The target was the MTTase N-terminal domain of ribosomal protein uS12 methylthiotransferase RimO from Carboxydothermus hydrogenoformans.

Target sequence: MKYFILSLGCTKNQADSEVIMGILESKGYVRSLNPEESDLLIVNTCGFIAAAIEESIEEILNLVHLKKPGQKILVAGCLVQREGKELAKHLPEVDLFFTPREINNLDKLLADLGE

Starting nanobody (VHH), numbered sequentially: EVQLVESGGGVVQPGGSLRLSCAASGFTSDNNPMYWYRQAAGIERELIASISYRGLTLYVKSVKGRFTISRDNSENTMYLQMNSLRAEDTGLYYCAKDSDKYDYPAALLGKNADYWGQGTLVTVSS

Computed backbone of the complex, before any changes:
């Protein structure tokens, strides 16, 4: 199974993205640079400034638009920390929202999705 | 004067279709999202669809696949094509618009839109 990850914003998000990738690869996922070939589509969002929020939301919506049956969208990062409940209300195509604090529980969260 | 004017509401049978329009005028900046909200009797106003200036759309689950939002930026007009109407679609439909310079729907973050129309009534009667 393949995963696509987009890491937005700052150096901290890159470090968090590397942890997410490590967990996924320990479960047998292989990274792909092509979202259309991937089973998991991940955006690690940034919510620090308005321009980063705009970029994060735009990229989430781009994945929502291209989503095919069988693909799962995961949204992580500090935008989820701040606004996750409101985002989940309006983005039913996103299968999992998780915060930076929840990264170390990602394997259990994926099991709940049947991954 | 900044105005949002909805039109196209009416009475329709279940399974029928309506097309709503929202004409925007008097704005100094038009490069931001527009929205459709609806309000059924006794219920809070709810976002049902948004469209960015660049054309990125979002729908709530209850209308996805049945409603289509579009905009004509040259005419400052937004539309909502409503198909396969159900009794639960009955309500007052509002056009709304952000004033922010960013082209993402701030409503996703729980923020109220800055400008609102007066609404157009849609009644789906069996």
């Amino acid at each position: 199974m393949k995963y696509f990850i987009l890491s937005l914003g700052c150096t901290k998000n890159q470090a968090d993205s590397e942890v997410i990738m490590g967990i996924l690869e320990s479960k047998g996922y292989v990274r792909s640079l092509n979202p259309e070939e991937s089973d998991l589509l991940i955006v690690n969002t940034c919510g620090f400034i308005a321009a980063a929020i705009e970029e994060s939301i735009e990229e989430i919506l781009n994945l929502v638009h291209l989503k095919k049956p069988g693909q799962k969208i995961l949204v992580a990062g500090c935008l989820v920390q701040r606004e996750g409940k409101e985002l989940a209300k309006h983005l039913p195509e996103v299968d999992l929202f998780f915060t930076p604090r929840e990264i170390n529980n990602l394997d259990k969260l994926l099991a709940d999705l049947g991954e | 004067e900044v105005q949002l004017v909805e039109s196209g509401g009416g009475v329709v049978q279940p399974g029928g279709s309506l097309r709503l329009s929202c004409a925007a005028s008097g704005f100094t900046s038009d490069n931001n999202p527009m929205y459709w909200y609806r309000q059924a009797a006794g219920i809070e106003r709810e976002l049902i669809a948004s469209i960015s200036y660049r054309g990125l759309t979002l729908y709530v689950k209850s209308v996805k696949g049945r409603f289509t939002i579009s905009r004509d930026n040259s005419e400052n007009t937004m539309y909502l094509q409503m198909n396969s109407l159900r009794a639960e679609d009955t309500g007052l439909y509002y056009c709304a618009k952000d004033s922010d310079k960013y082209d993402y729907p701030a409503a996703l973050l729980g923020k109220n839109a800055d400008y609102w129309g007066q609404g157009t009534l849609v009644t789906v009667s069996s």

All structures and binding outcomes here were computed, and none was measured.

The first mutant changed the binder's tyrosine 102 to serine, and its predicted affinity was lower than that of the starting design. Tyr102, in CDR3, had no stable contact with the target and the mutant could not be placed reliably, so contacts did not explain the loss.

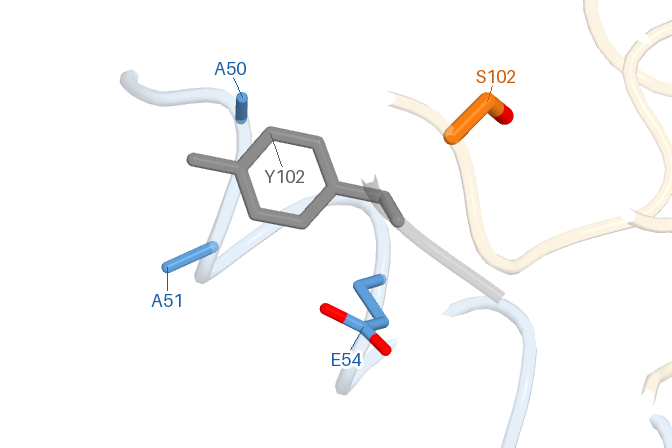
Tyrosine 102 to serine, overlaid on the earlier pose, with the old side chain gray, the new one orange and target Ala50, Ala51 and Glu54 blue. Only one of the repeated predictions is pictured each time, with dashes for its possible hydrogen bonds; some don't hold up in repeat predictions, and the text doesn't count them.

Changing aspartate 98 to asparagine impaired predicted binding. The substitution removed a negative charge from CDR3 and left the binding mode uncertain. Asp98 had not engaged the target, so any role it played was probably indirect.

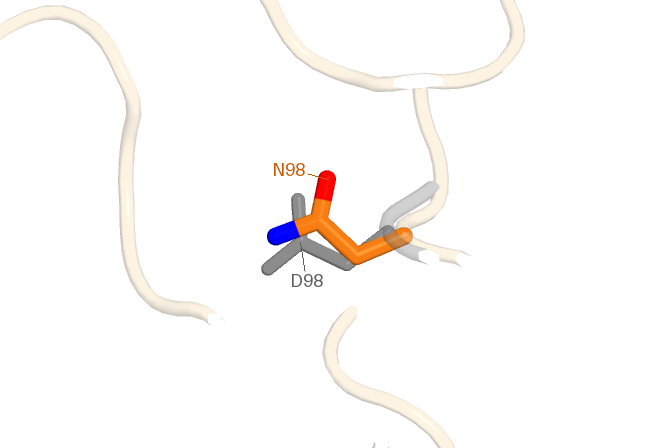
Aspartate 98 to asparagine, overlaid on the earlier pose, with no target residue close enough to draw.

With leucine 109 to valine, the modelled complex was likely about as tight as before. In CDR3, Leu109 had rested against target Ile57, Glu83 and Leu87, whereas the shorter valine reached only Glu83. The binder also shifted, separating its Leu47 from target His90 and its Leu58 from target Leu91. Why these losses cost so little was unclear, and the substitution was not kept.

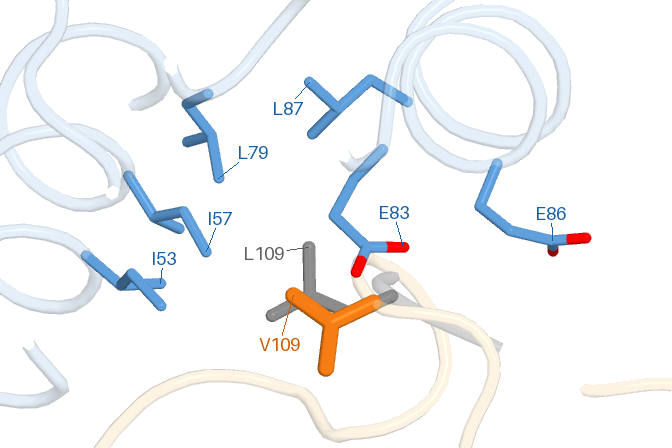
Leucine 109 to valine, with target Ile57, Glu83 and Leu87.

The leucine 58 to valine mutant had lower predicted affinity than the working design, still the starting sequence. Leu58 in CDR2 had made hydrophobic contact with target Leu61 and Leu91. Valine may have been too short to fill that space, although the mutant gave no dependable structure to confirm it.

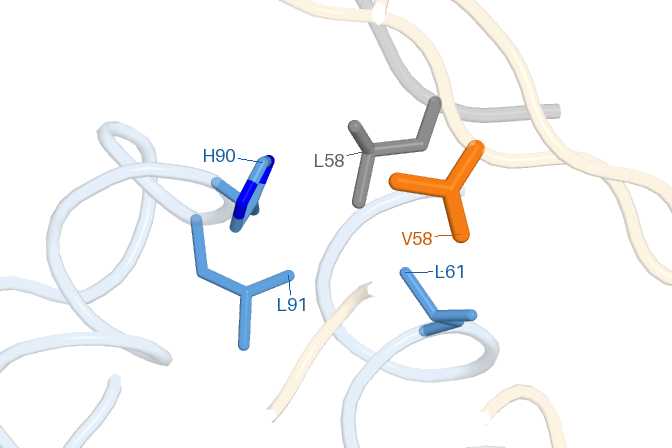
Leucine 58 to valine, with target Leu61, His90 and Leu91.

The next mutant combined proline 33 to tyrosine, leucine 108 to isoleucine and leucine 109 to isoleucine. Predicted binding suffered. Pro33 in CDR1 had made no lasting contact, while Leu108 had lain against target His90 and Leu109 against Ile57, Glu83 and Leu87. Reshaping both leucines may have disturbed that packing, but the new arrangement was uncertain and no single substitution could be blamed.

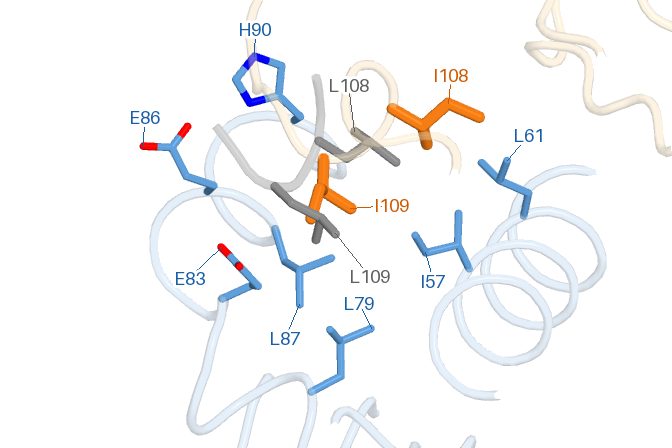
Leucines 108 and 109 to isoleucine, with target Ile57, Glu83, Leu87 and His90.

A binder bearing tyrosine 102 to arginine and leucine 108 to isoleucine was predicted to form a looser complex than the working design. Only Leu108 had been in steady contact, at target His90. With no trustworthy placement for the mutant, the effects of the added charge and the altered branching could not be separated.

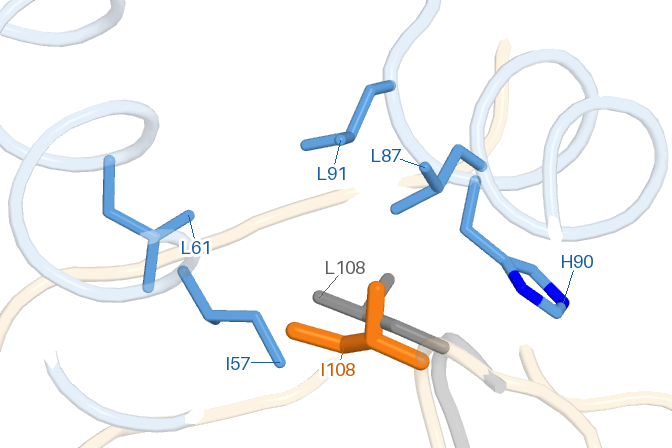
Leucine 108 to isoleucine, with target Ile57, Leu61, His90 and Leu91.

For leucine 108 to valine alone, computed affinity appeared lower. The mutant had no well-defined position on the target, and a plausible reading was that the smaller side chain could not replace leucine against target His90.

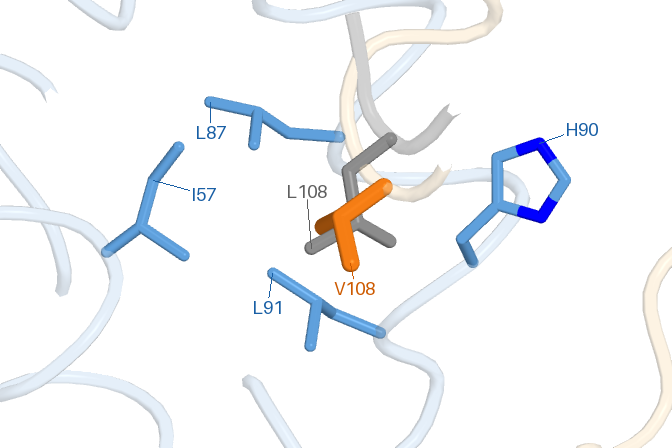
Leucine 108 to valine, with target Ile57, Leu87, His90 and Leu91.

The binder then received leucine 58 to methionine, tyrosine 102 to arginine and leucine 108 to isoleucine. Predicted binding improved, and this became the working design. Met58 lay against target His90 instead of Leu61 and Leu91. Ile108 took over those leucines, reached target Ile57 and made a backbone hydrogen bond to His90, while Arg102 found no stable partner.

The same mutant without Met58 had done worse, so methionine made the difference in this background. Its flexible, unbranched chain may have let Ile108 settle into the hydrophobic patch. Whether it would have helped alone was not tested.

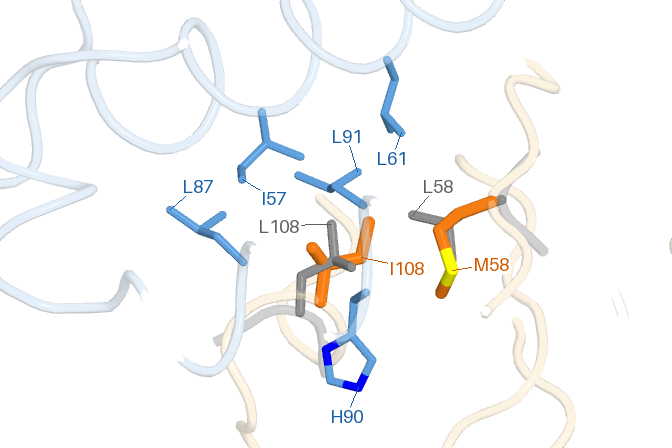
Leucine 108 to isoleucine and leucine 58 to methionine, with target Ile57, Leu61, His90 and Leu91.

With serine 52 to asparagine, the modelled complex was likely tighter, and the substitution joined the working design. Ser52 in CDR2 had made no consistent contact, whereas Asn52 just grazed target Glu58. A longer polar side chain may have suited this acidic spot, but so light a touch explained the gain only in part.

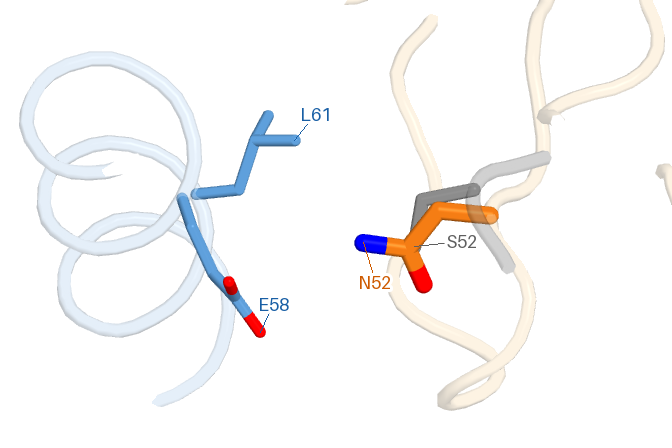
Serine 52 to asparagine, with target Glu58 and Leu61.

The mutant carrying aspartate 103 to serine, tyrosine 104 to tryptophan and proline 105 to tyrosine had far lower predicted affinity. This CDR3 stretch had followed a target helix, with Asp103 on Ala50, Tyr104 on Ala50, Ile53 and Glu54, and Pro105 on Ile57. No convincing complex emerged. Larger rings and the loss of proline's rigidity could each have spoiled the fit.

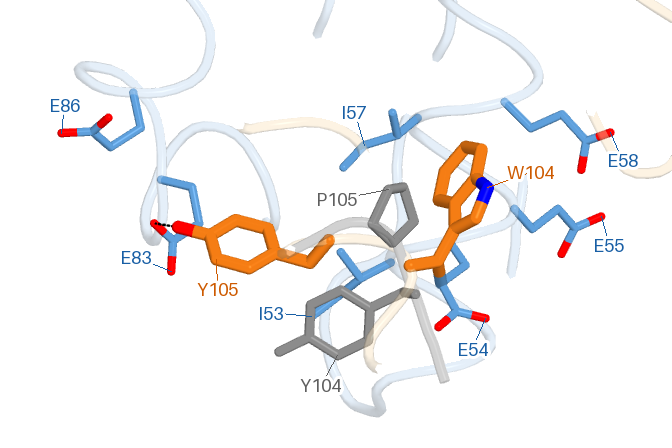
Tyrosine 104 to tryptophan and proline 105 to tyrosine, with target Ile53, Glu54 and Ile57.

Tyrosine 104 to tryptophan was next combined with leucine 109 to isoleucine and lysine 111 to asparagine. Predicted binding was severely impaired. Tyr104 and Leu109 had both been well packed, while Lys111 had only brushed target Glu83. That made the first two substitutions likelier causes, though the mutant's own contacts could not be established.

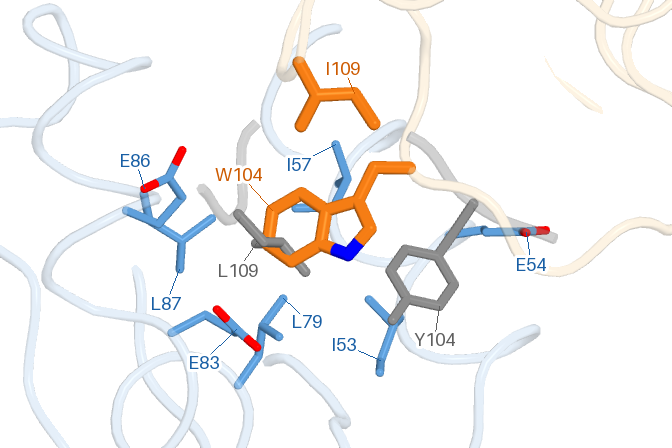
Tyrosine 104 to tryptophan and leucine 109 to isoleucine, with target Ile53, Glu54, Ile57 and Leu87.

With leucine 109 to isoleucine alone, the complex was expected to be far looser than with the working design. Leucine's fit against target Ile57, Glu83 and Leu87 gave way to an uncertain binding mode. The two residues are isomers, which pointed to shape. Yet valine, which also branches next to the backbone, had been tolerated in the starting design, so branching alone was not the explanation, and the surrounding sequence may have mattered.

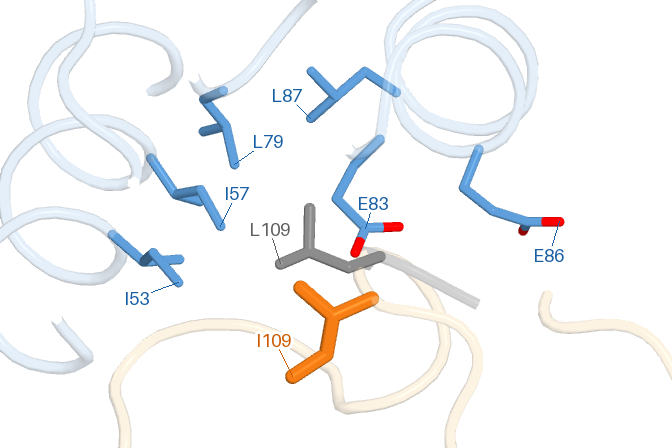
Leucine 109 to isoleucine, with target Ile57, Leu79, Glu83 and Leu87.

The mutant with serine 29 to phenylalanine and proline 33 to tyrosine had higher predicted affinity and became the working design. Neither CDR1 position had held a contact before. Phe29 still had none, but Tyr33 lay against target Leu61, a suitable partner for an aromatic ring. Elsewhere, binder Tyr53 gained hydrogen bonds to target Glu54 and Glu58, Pro105 gained contact with Glu54, and binder Lys61 left target Pro92. Tyr33 offered the more direct explanation, but it was never tested alone.

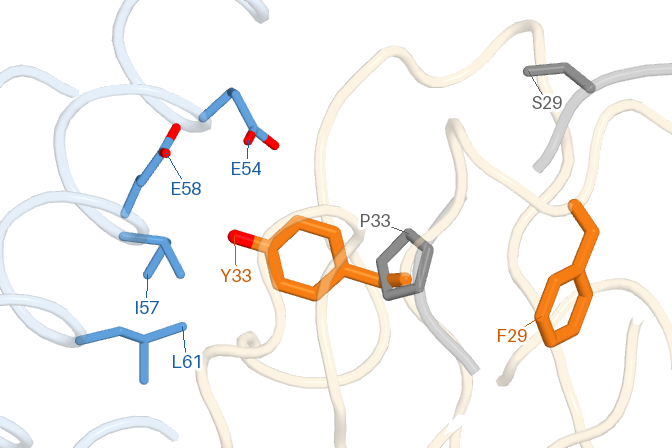
Proline 33 to tyrosine and serine 29 to phenylalanine, with target Glu54, Ile57, Glu58 and Leu61.

Changing leucine 56 to asparagine, tyrosine 59 to tryptophan and tyrosine 104 to valine greatly weakened predicted binding. In CDR2, Leu56 had covered target Leu61, Asn62 and His65, and Tyr59 had skimmed His90 and Pro92. Making position 56 polar and removing the Tyr104 ring from target Ala50, Ile53 and Glu54 could both have cost packing, but the modelled complex was too uncertain to tell.

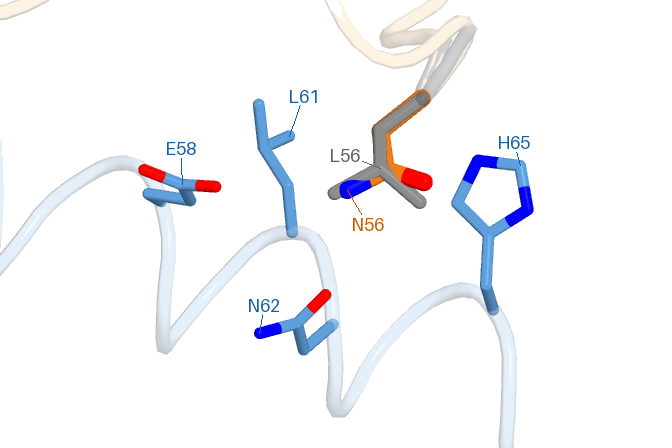
Leucine 56 to asparagine, overlaid on the earlier pose, with target Leu61, Asn62 and His65.

A binder bearing tyrosine 33 to proline, tyrosine 104 to tryptophan and proline 105 to tyrosine was predicted to form a much looser complex. It lacked the ring that had met target Leu61 and carried extra bulk where CDR3 had fitted against Ala50, Ile53, Glu54 and Ile57. Either could have mattered, and its placement remained unresolved.

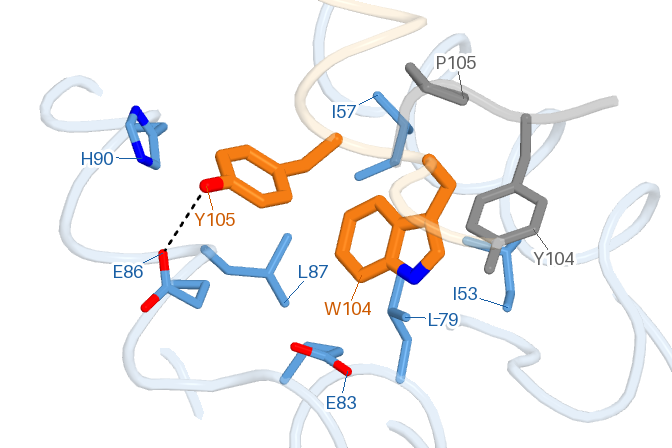
Tyrosine 104 to tryptophan and proline 105 to tyrosine, with target Ile53, Ile57, Glu83 and Leu87.

For serine 99 to glutamate, lysine 101 to proline and leucine 109 to isoleucine together, computed affinity was far lower. CDR3 positions 99 and 101 had no regular target partner before or after. Ile109 kept target Ile57 and Glu83 but lost Leu79 and Leu87, which leucine had reached in the working design. This loss of hydrophobic packing fitted the result for isoleucine alone, though the other substitutions may also have altered the loop.

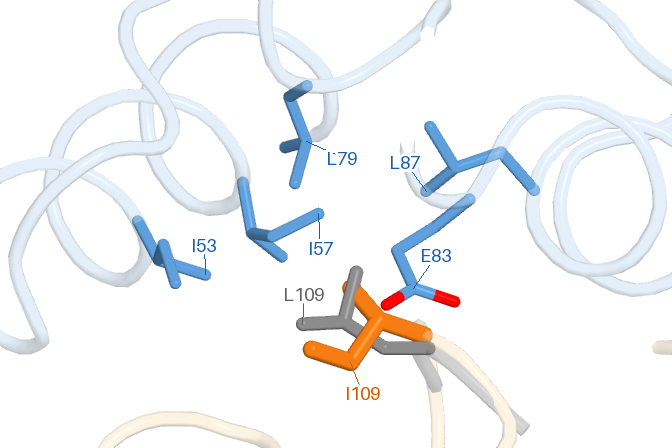
Leucine 109 to isoleucine, with target Ile57, Leu79, Glu83 and Leu87.

Changing aspartate 100 to asparagine had no net effect on predicted binding, and the substitution was not kept. Neither side chain engaged the target from this CDR3 position, which suggested that its charge mattered little.

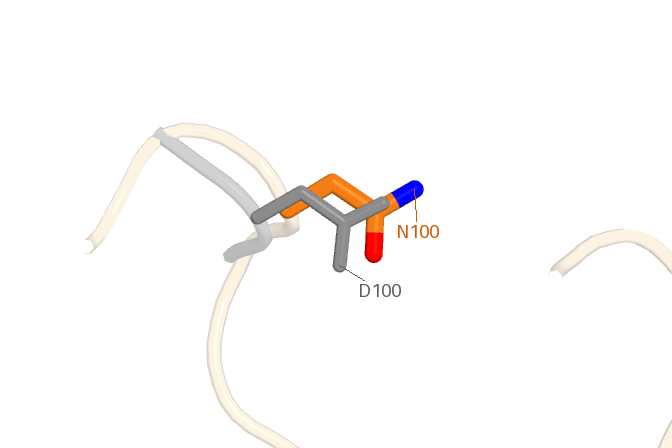
Aspartate 100 to asparagine, with no target residue close enough to draw.

The best design overall carried serine 29 to phenylalanine, proline 33 to tyrosine, serine 52 to asparagine, leucine 58 to methionine, tyrosine 102 to arginine and leucine 108 to isoleucine. Its predicted binding was far better than the starting design's, and its interface was modelled with moderate confidence.

Final sequence: EVQLVESGGGVVQPGGSLRLSCAASGFTFDNNYMYWYRQAAGIERELIASINYRGLTMYVKSVKGRFTISRDNSENTMYLQMNSLRAEDTGLYYCAKDSDKRDYPAAILGKNADYWGQGTLVTVSS

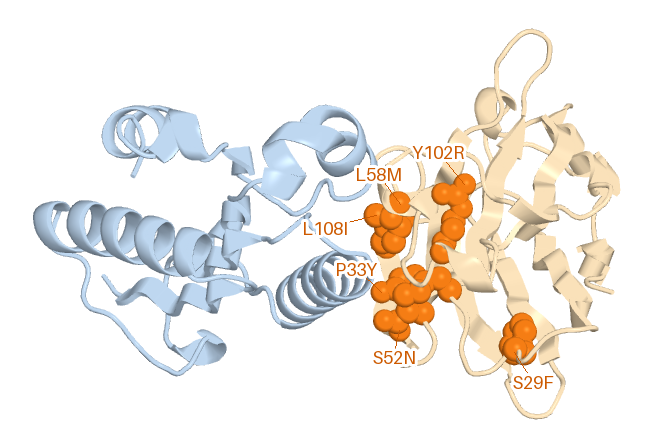
The final complex, with the target pale blue, the binder pale orange and side chains that differ from the start as orange spheres.

The predictions favored a binder that covered the target's helical, hydrophobic surface with closely fitted side chains. In CDR3, that meant leucine at 109 against target Ile57, Leu79, Glu83 and Leu87, with tyrosine at 104 and proline at 105 along Ala50 to Ile57. Isoleucine at 108, touching target Ile57 and making a backbone hydrogen bond to His90, was favored only alongside flexible methionine at 58. Binder Leu47, Met58 and Val60 gathered around target His90, while aromatic Tyr33 and aliphatic Leu56 covered Leu61.

The target's acidic residues were met by hydrogen-bond donors and positive charges: binder Tyr53 at Glu54 and Glu58, and salt bridges from binder Arg54 to Glu58 and Lys64 to Glu93. Asparagine was also preferred to serine at 52. The predictions disfavored valine at 58 or 108, isoleucine at 109, and every tested combination that replaced Tyr104. They also disfavored asparagine at 98 and serine at 102, so lacking a target contact did not make a position free to change.